Q: The target is the putative defense protein Hdd11-like from Centruroides, possibly just one domain of it: MKPCLAVLLLATACYAFPNGAPPDSCEDLLPKHAKKGADGKPTKEFFQVQTSVSPYKLEVKALKCDLVELTIIGANFKGFMIRAYDKEGKPIEGHFVEEDGLKTIKCDEDEDTATHTNSKEKDNFTFQWKYPEGCDKEEDTEVIFKGSIMKSYSRFWMVESEPAILKNSD

The starting minibinder is: QSPEERRRIERMLERLEDMVDRILEMLARVQASEPSPESEEFRRRLLRMLQATYAMIDILEAMQ

This is the structural model for those sequences.
């Protein structure tokens, strides 16, 4: 990592699977996993998203007017990148909660994107998304979570949750 | 292509992608170890295997 922090731009050469997804992934939600060339250096060719039926599901449950619980299920995995969207498909301002195995990155606002901190094998991973405004809204808030789940450096699938409904009142 | 052929190609791709991941893990371990003539030869061997595995994946993907 330190050579990548020099005066030079640190774009594609410094991306690593164990450290979570990069900000370049904010729009398409896909990891930028470059193939290695014969010289051992990253190429401009990236591994592509899997088009087969996803072995993963992203289950969501609104626990409170300002809190959603998310669970990645279906199979083991090594990484993920998840963002929250409103019913119109726009990013929605909220904060993933950092915990062991999960860090956040900023795509548009602080903590708006969840990703892994290590490439260890994981299963049935549960985490939370906070939306403080949800309790103060005049109407219920509908949130959809989207992203990619990474079985490995080379294999990953898109996932999309059912809508979570954060009720503005009791 | 028939559904059976497609499923067969998918299984072959899965095995090759497993191989890619294993090679990348071994490369990471070699990179973290102290350099030696033996470790550099192993690294070059892994890189050759990786390129061959990529080529096989490209062939199978072109069949889909």
């Amino acid at each position: 990592m330190k050579p990548c922090l020099a005066v030079l731009l640190l774009a594609t050469a410094c991306y690593a699977f164990p450290n979570g997804a990069p900000p370049d992934s904010c729009e398409d939600l896909l990891p930028k996993h470059a193939k290695k060339g014969a010289d051992g250096k990253p190429t401009k060719e990236f591994f592509q998203v899997q088009t087969s039926v996803s072995p993963y599901k992203l289950e969501v449950k609104a626990l409170k007017c300002d809190l959603v619980e998310l669970t990645i299920i279906g199979a083991n995995f090594k990484g993920f990148m998840i963002r929250a969207y409103d019913k119109e498909g726009k990013p929605i301002e909220g904060h993933f909660v950092e915990e062991d195995g999960l860090k956040t990155i900023k795509c548009d606002e602080d903590e708006d994107t969840a990703t892994h901190t290590n490439s260890k094998e994981k299963d049935n991973f549960t985490f939370q998304w906070k939306y403080p405004e949800g309790c103060d809204k005049e109407e219920d808030t509908e949130v959809i979570f989207k992203g990619s789940i990474m079985k490995s450096y080379s294999r990953f699938w898109m996932v999309e949750s059912e809508p979570a409904i954060l009720k503005n009142s009791d | 292509q028939s559904p059976e052929e497609r499923r067969r190609i998918e299984r072959m791709l899965e095995r090759l992608e497993d191989m890619v991941d294993r090679i990348l893990e071994m490369l990471a371990r070699v990179q973290a170890s102290e350099p030696s003539p033996e470790s550099e030869e192993f690294r070059r061997r892994l890189l050759r295997m990786l390129q061959a595995t990529y080529a096989m994946i490209d062939i199978l993907e072109a069949m889909q």

A: All the structures and binding changes here come from computation, not measurement.

Q: Binder Leu47, in the second helix, rests against target Gly40. What does Leu47Glu do?

A: Predicted binding is weaker. The binder adopts a different pose, with Glu47 against target Ala38. A charge may be poorly suited to this stretch of small loop residues. Leu47 stays.

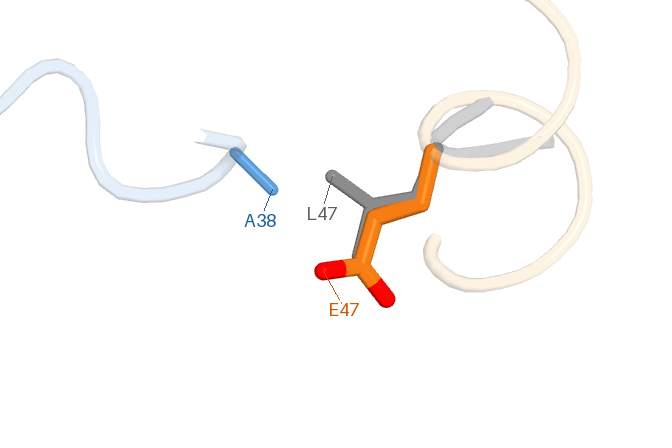
Leu47Glu near target Ala38, with the old binder overlaid on the new pose, the old side chain gray, the new one orange and target residues blue. Here and below, any dashes link polar atoms that lie close in one sampled model; the discussion ignores those that don't recur across predictions.

Q: In the binder's first helix, Leu24 touches target Lys36 and Tyr153. What about Leu24Phe?

A: This design is predicted to bind more tightly. Phe24 keeps both contacts and adds target Phe47, while binder Leu27 now meets Lys36. The larger ring probably fills the space between these side chains more fully. This becomes the working design.

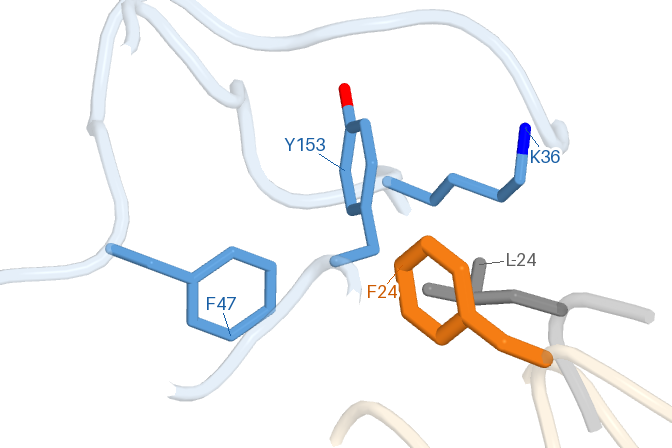
Leu24Phe with target Lys36, Phe47 and Tyr153.

Q: Binder Glu17 lies against target Arg155. How does the shorter acid of Glu17Asp fare?

A: It underperforms in silico. Asp17 gains a salt bridge to Arg155 and a hydrogen bond to target Ser154, but binder Asp18 loses its own bridge to Arg155, and binder Val20 leaves target Phe47. Such losses may outweigh the gains, so Glu17 remains.

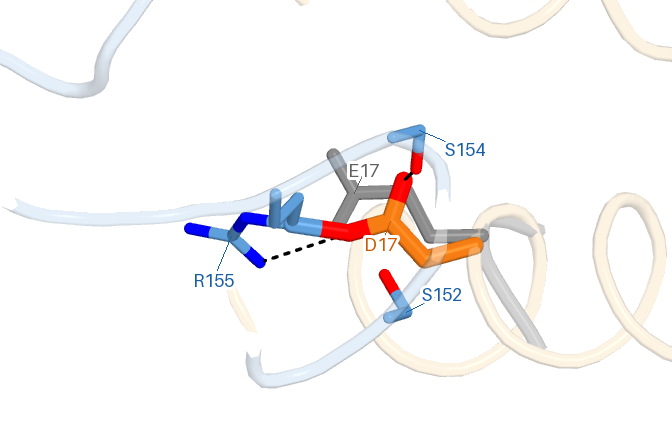
Glu17Asp with target Ser152, Ser154 and Arg155, the old binder overlaid on the new pose.

Q: Binder Tyr54 contacts target Lys35 and Phe47 and hydrogen-bonds to the Lys36 backbone. What follows from Tyr54Met?

A: Predicted binding is far weaker, and the binder cannot be placed reliably. Methionine has neither the ring nor the hydroxyl, which suggests that tyrosine anchors this loop through one or both. Tyr54 is kept.

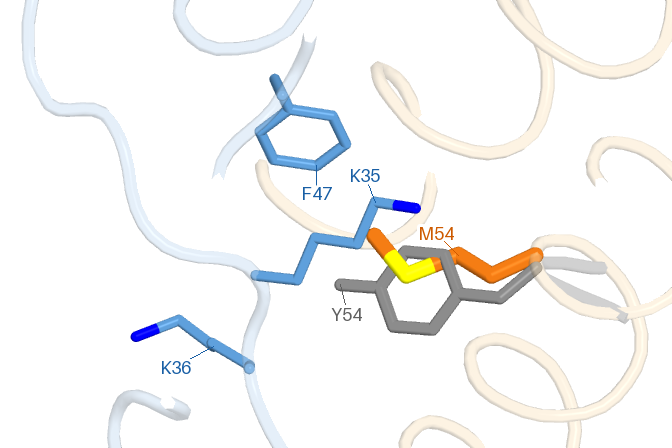
Tyr54Met with target Lys35, Lys36 and Phe47, the variant overlaid on the earlier pose.

Q: Binder Glu25 grazes target Lys78, Leu27 touches Lys36, and Leu47 meets Ala38 and Gly40. What if Glu25Asp, Leu27Ile and Leu47His come together?

A: The result is expected to be a much weaker binder. Asp25 forms a salt bridge with Lys78 and His47 adds a contact with Lys36, while Ile27 has no stable partner. The contacts do not explain so large a drop, and none of the three is retained.

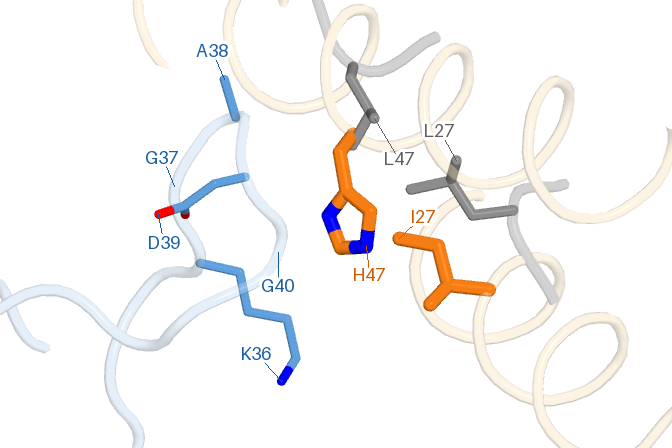
Leu47His and Leu27Ile with the target loop from Lys36 to Gly40.

Q: Binder Leu50 only brushes target Lys36. Does Leu50Ile matter?

A: It is expected to reduce affinity sharply. Ile50 makes no lasting target contact, but losing so light a touch hardly accounts for that. Isoleucine branches close to the backbone and may sit less comfortably in the helix. Leu50 stays.

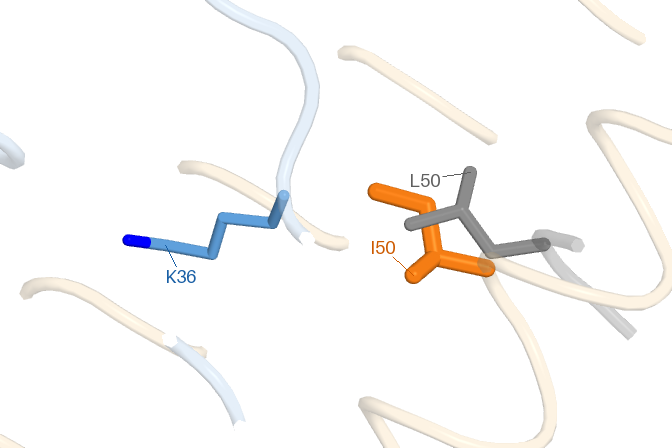
Leu50Ile beside target Lys36.

Q: Binder Thr53 has no consistent contact with the target. What comes of Thr53Val?

A: Predicted binding is about the same. Val53 also stays clear of the target, and binder Leu27 loses its contact with target Lys36, apparently at little cost. The working design keeps Thr53.

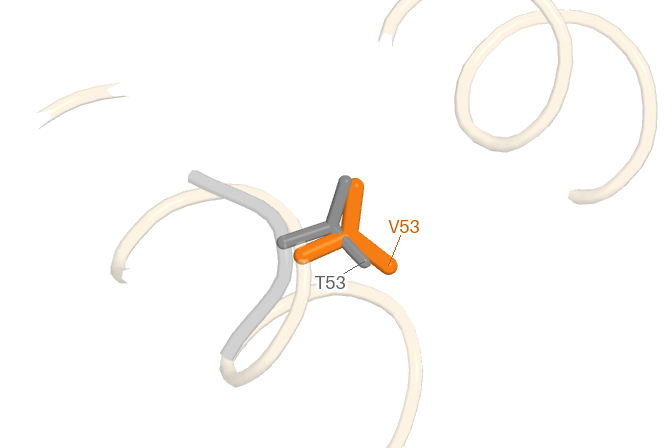
Thr53Val, with no target residue near enough to draw.

Q: Binder Glu17 touches target Arg155, Phe24 meets Lys36, Phe47 and Tyr153, and Gln51 hydrogen-bonds to the backbone of Lys36 and Gly37. How about Glu17Asp, Phe24Met and Gln51Glu?

A: That design is predicted to bind far more weakly, and is set aside. The pose shifts, Asp17 pairs with Arg155, Met24 trades Phe47 for target Tyr15, and Glu51 loses hold of the loop. Glutamate cannot donate hydrogen bonds as glutamine does, a plausible cost, although Asp17 already underperforms alone.

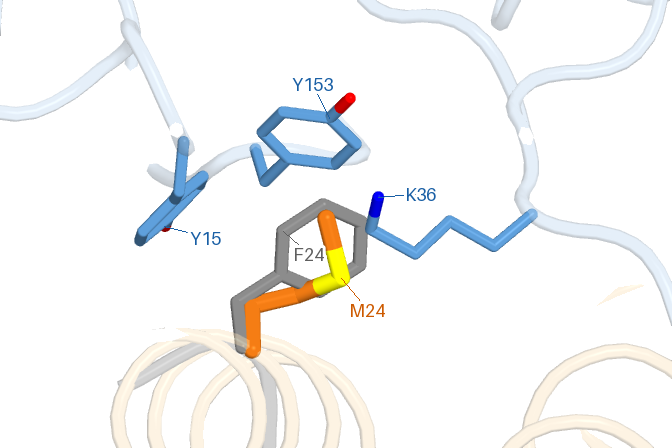
Phe24Met with target Tyr15, Lys36 and Tyr153, the old binder overlaid on the new pose.

Q: With binder Phe24 still among target Lys36, Phe47 and Tyr153, what does Phe24Arg do?

A: It underperforms badly in silico. The binder docks differently, and Arg24 forms a salt bridge with target Asp100 instead. A positive charge is probably unwelcome beside Lys36. Phe24 remains.

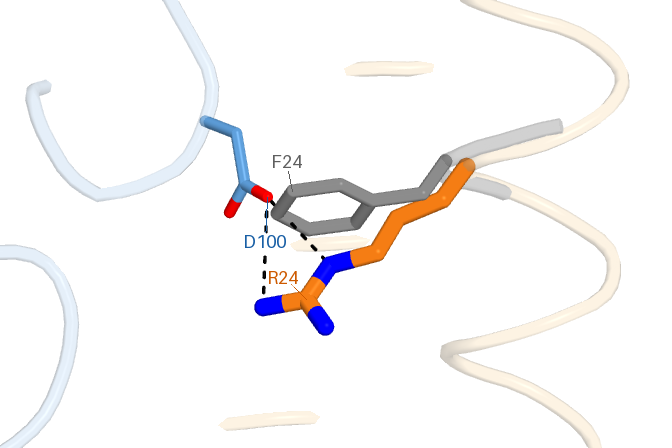
Phe24Arg with target Asp100, the old binder overlaid on the new pose.

Q: Binder Val20 touches target Phe47, Asp21 bonds with Ser152, Ser154 and Arg155, and Phe24 sits by Lys36, Phe47 and Tyr153. What about Val20Leu, Asp21Glu and Phe24Glu?

A: Together they are expected to enhance affinity. In a shifted pose, Leu20 reaches both Phe47 and Tyr153, Glu21 forms a salt bridge with target Lys78, and Glu24 forms one with Lys36. Binder Glu10 takes over from Asp18 in pairing with Arg155. The acids seem to complement this basic surface while leucine covers the aromatics, though no single mutation can be credited. All three enter the working design.

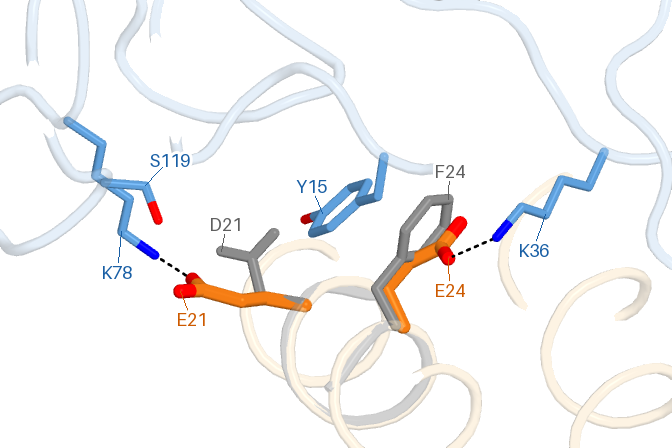
Phe24Glu and Asp21Glu with target Tyr15, Lys36, Lys78 and Ser119, the old binder overlaid on the new pose.

Q: Binder Met12 makes no regular target contact. What is the effect of Met12Gly?

A: Predicted binding hardly changes. Gly12 has no partner either, and binder Ile57 loses touch with target Ser154. Position 12 seems to contribute little, and Met12 stays.

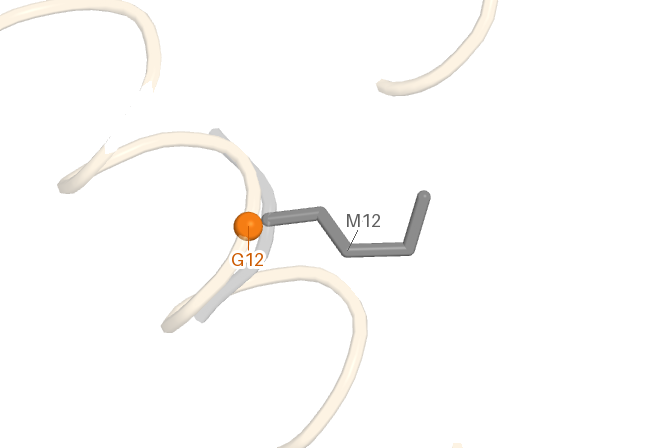
Met12Gly, with no target residue within drawing range.

Q: Binder Glu10 and Glu24 pair with target Arg155 and Lys36, and Arg43 hydrogen-bonds to the Asp39 backbone. How do Glu10Gln, Glu24Tyr and Arg43Gln fare?

A: Predicted binding is much weaker. As the pose shifts, Gln10 makes only a hydrogen bond to Arg155, Tyr24 lies against Lys36 and target Tyr153, and Gln43 lets go. Two other salt bridges also vanish, so lost charge pairing is a likely cause. The working design stands.

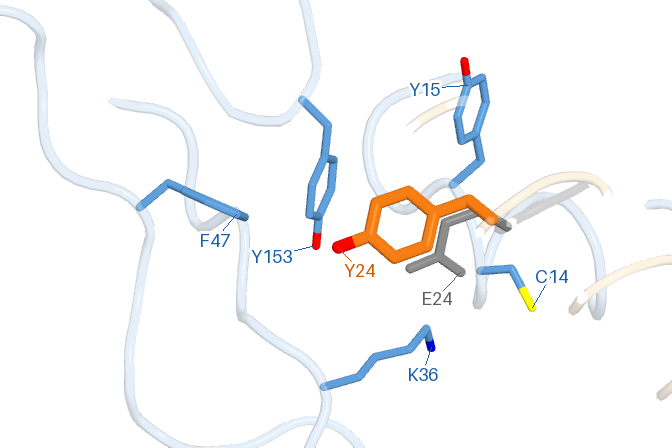
Glu24Tyr with target Cys14, Tyr15, Lys36, Phe47 and Tyr153.

Q: Binder Glu21 forms a salt bridge with target Lys78. What happens with Glu21Arg?

A: The design is expected to be a weaker binder. Arg21 puts a positive charge near Lys78, and binder Asp18 loses its bridge to that lysine too. Repulsion probably replaces attraction, so Glu21 is kept.

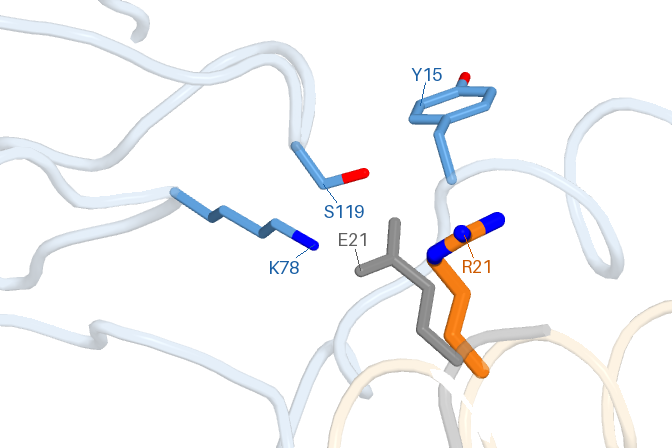
Glu21Arg with target Tyr15, Lys78 and Ser119.

Q: Binder Asp58 pairs with target Lys35 but also lies near Glu45. And Asp58Phe?

A: It performs about equally in silico. Phe58 has no persistent target contact, so losing the salt bridge may be offset by relieving repulsion from Glu45. Asp58 stays.

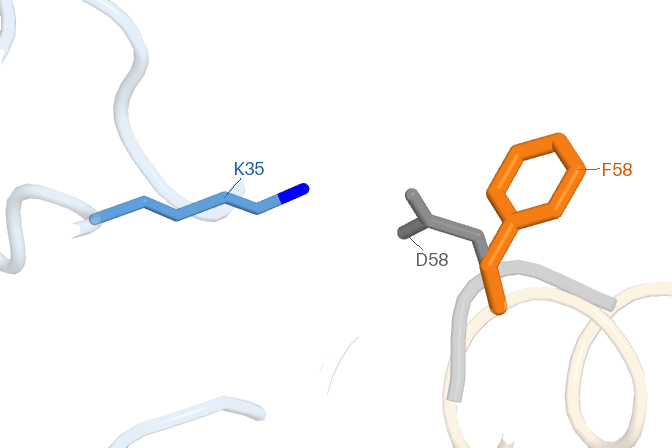
Asp58Phe near target Lys35.

Q: Binder Glu14 pairs with target Lys151, Glu24 pairs with Lys36, and Leu50 rests on that same Lys36. What do Glu14Asp, Glu24Gln and Leu50Tyr give?

A: They are expected to reduce affinity greatly, and no dependable pose emerges. Shortening one acid, neutralizing another or crowding Lys36 could each contribute, but their effects cannot be separated. None is carried forward.

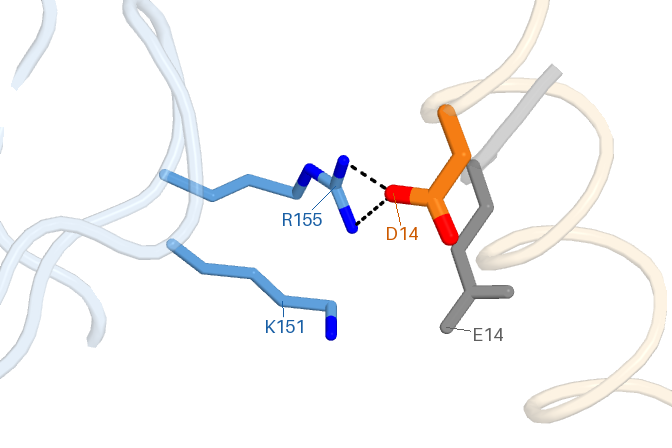
Glu14Asp with target Lys151 and Arg155.

Q: Binder Glu24 contacts target Tyr15 and Lys36, Gln31 skims Pro3, and Leu47 touches Gly40. What about Glu24Thr, Gln31Gly and Leu47Phe?

A: This combination is predicted to bind much more weakly, and is dropped. The pose shifts, Thr24 touches Lys36 without a salt bridge, Gly31 makes no stable contact, and Phe47 of the binder lies on target Gly37 and Ala38. Binder Glu14 also leaves target Lys151. Lost charge pairs may contribute, as may a helix loosened by glycine.

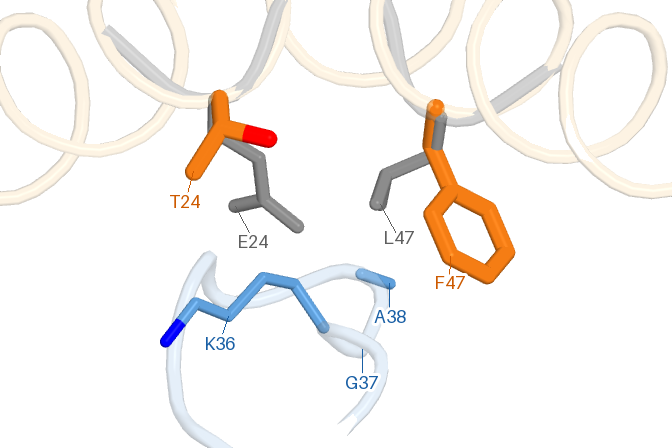
Leu47Phe and Glu24Thr with target Lys36, Gly37 and Ala38, the old binder overlaid on the new pose.

Q: Binder Ile57 rests against target Ser154. How does Ile57Asn turn out?

A: It outperforms the working design in silico and replaces it. Asn57 only grazes target Phe47, but the pose shifts and binder Glu17 takes over from Glu14 in pairing with target Lys151. Any benefit may be indirect, since asparagine's own contacts do not explain it.

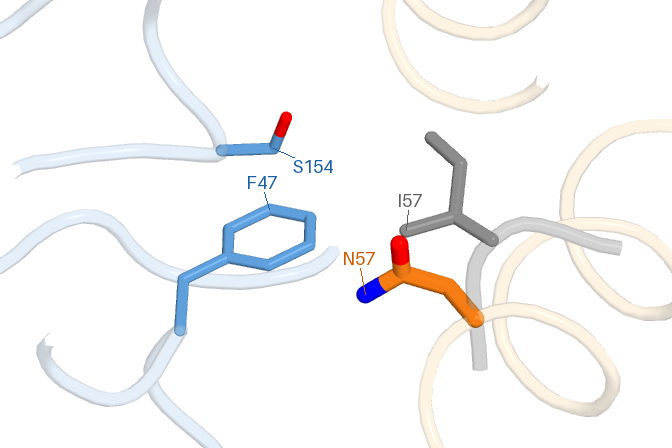
Ile57Asn with target Phe47 and Ser154.

Q: Which design is best overall?

A: The one carrying Val20Leu, Asp21Glu, Leu24Glu and Ile57Asn. It is predicted to bind far more tightly than the start, with a confidently modelled interface: QSPEERRRIERMLERLEDMLERIEEMLARVQASEPSPESEEFRRRLLRMLQATYAMNDILEAMQ

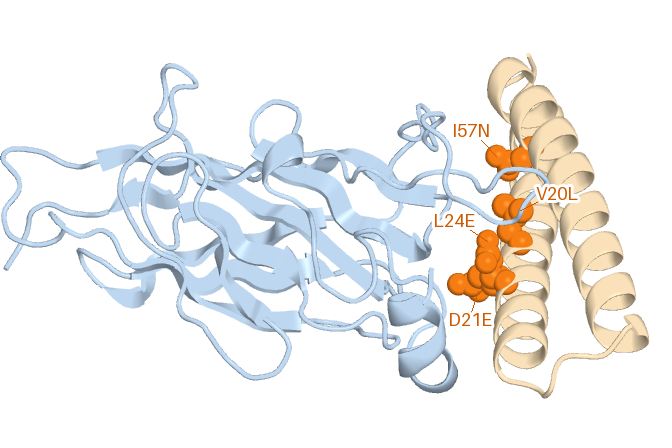
The final complex, with the target pale blue, the binder pale orange and side chains that differ from the start as orange spheres.

Q: What does this target want from a binder?

A: The predictions favor an acidic first helix facing the target's basic residues: Glu10 at Arg155, Glu17 at Lys151 and Arg155, Glu21 at Lys78, and Glu24 at Lys36. Nonpolar side chains accompany them, with binder Leu13 on target Arg155 and Leu20 on Phe47.

On the second helix, they favor holding the target's loop from Lys35 to Gly40, using leucines at 47 and 50 for packing, Arg43 and Gln51 for backbone hydrogen bonds, and Tyr54 for both. Asparagine is preferred to isoleucine at 57, while binder positions 12, 53 and 58 tolerate the substitutions tried.

They disfavor arginine at binder positions 21 and 24, the shorter aspartate at 17, glutamate at 47, isoleucine at 50, and methionine in place of Tyr54.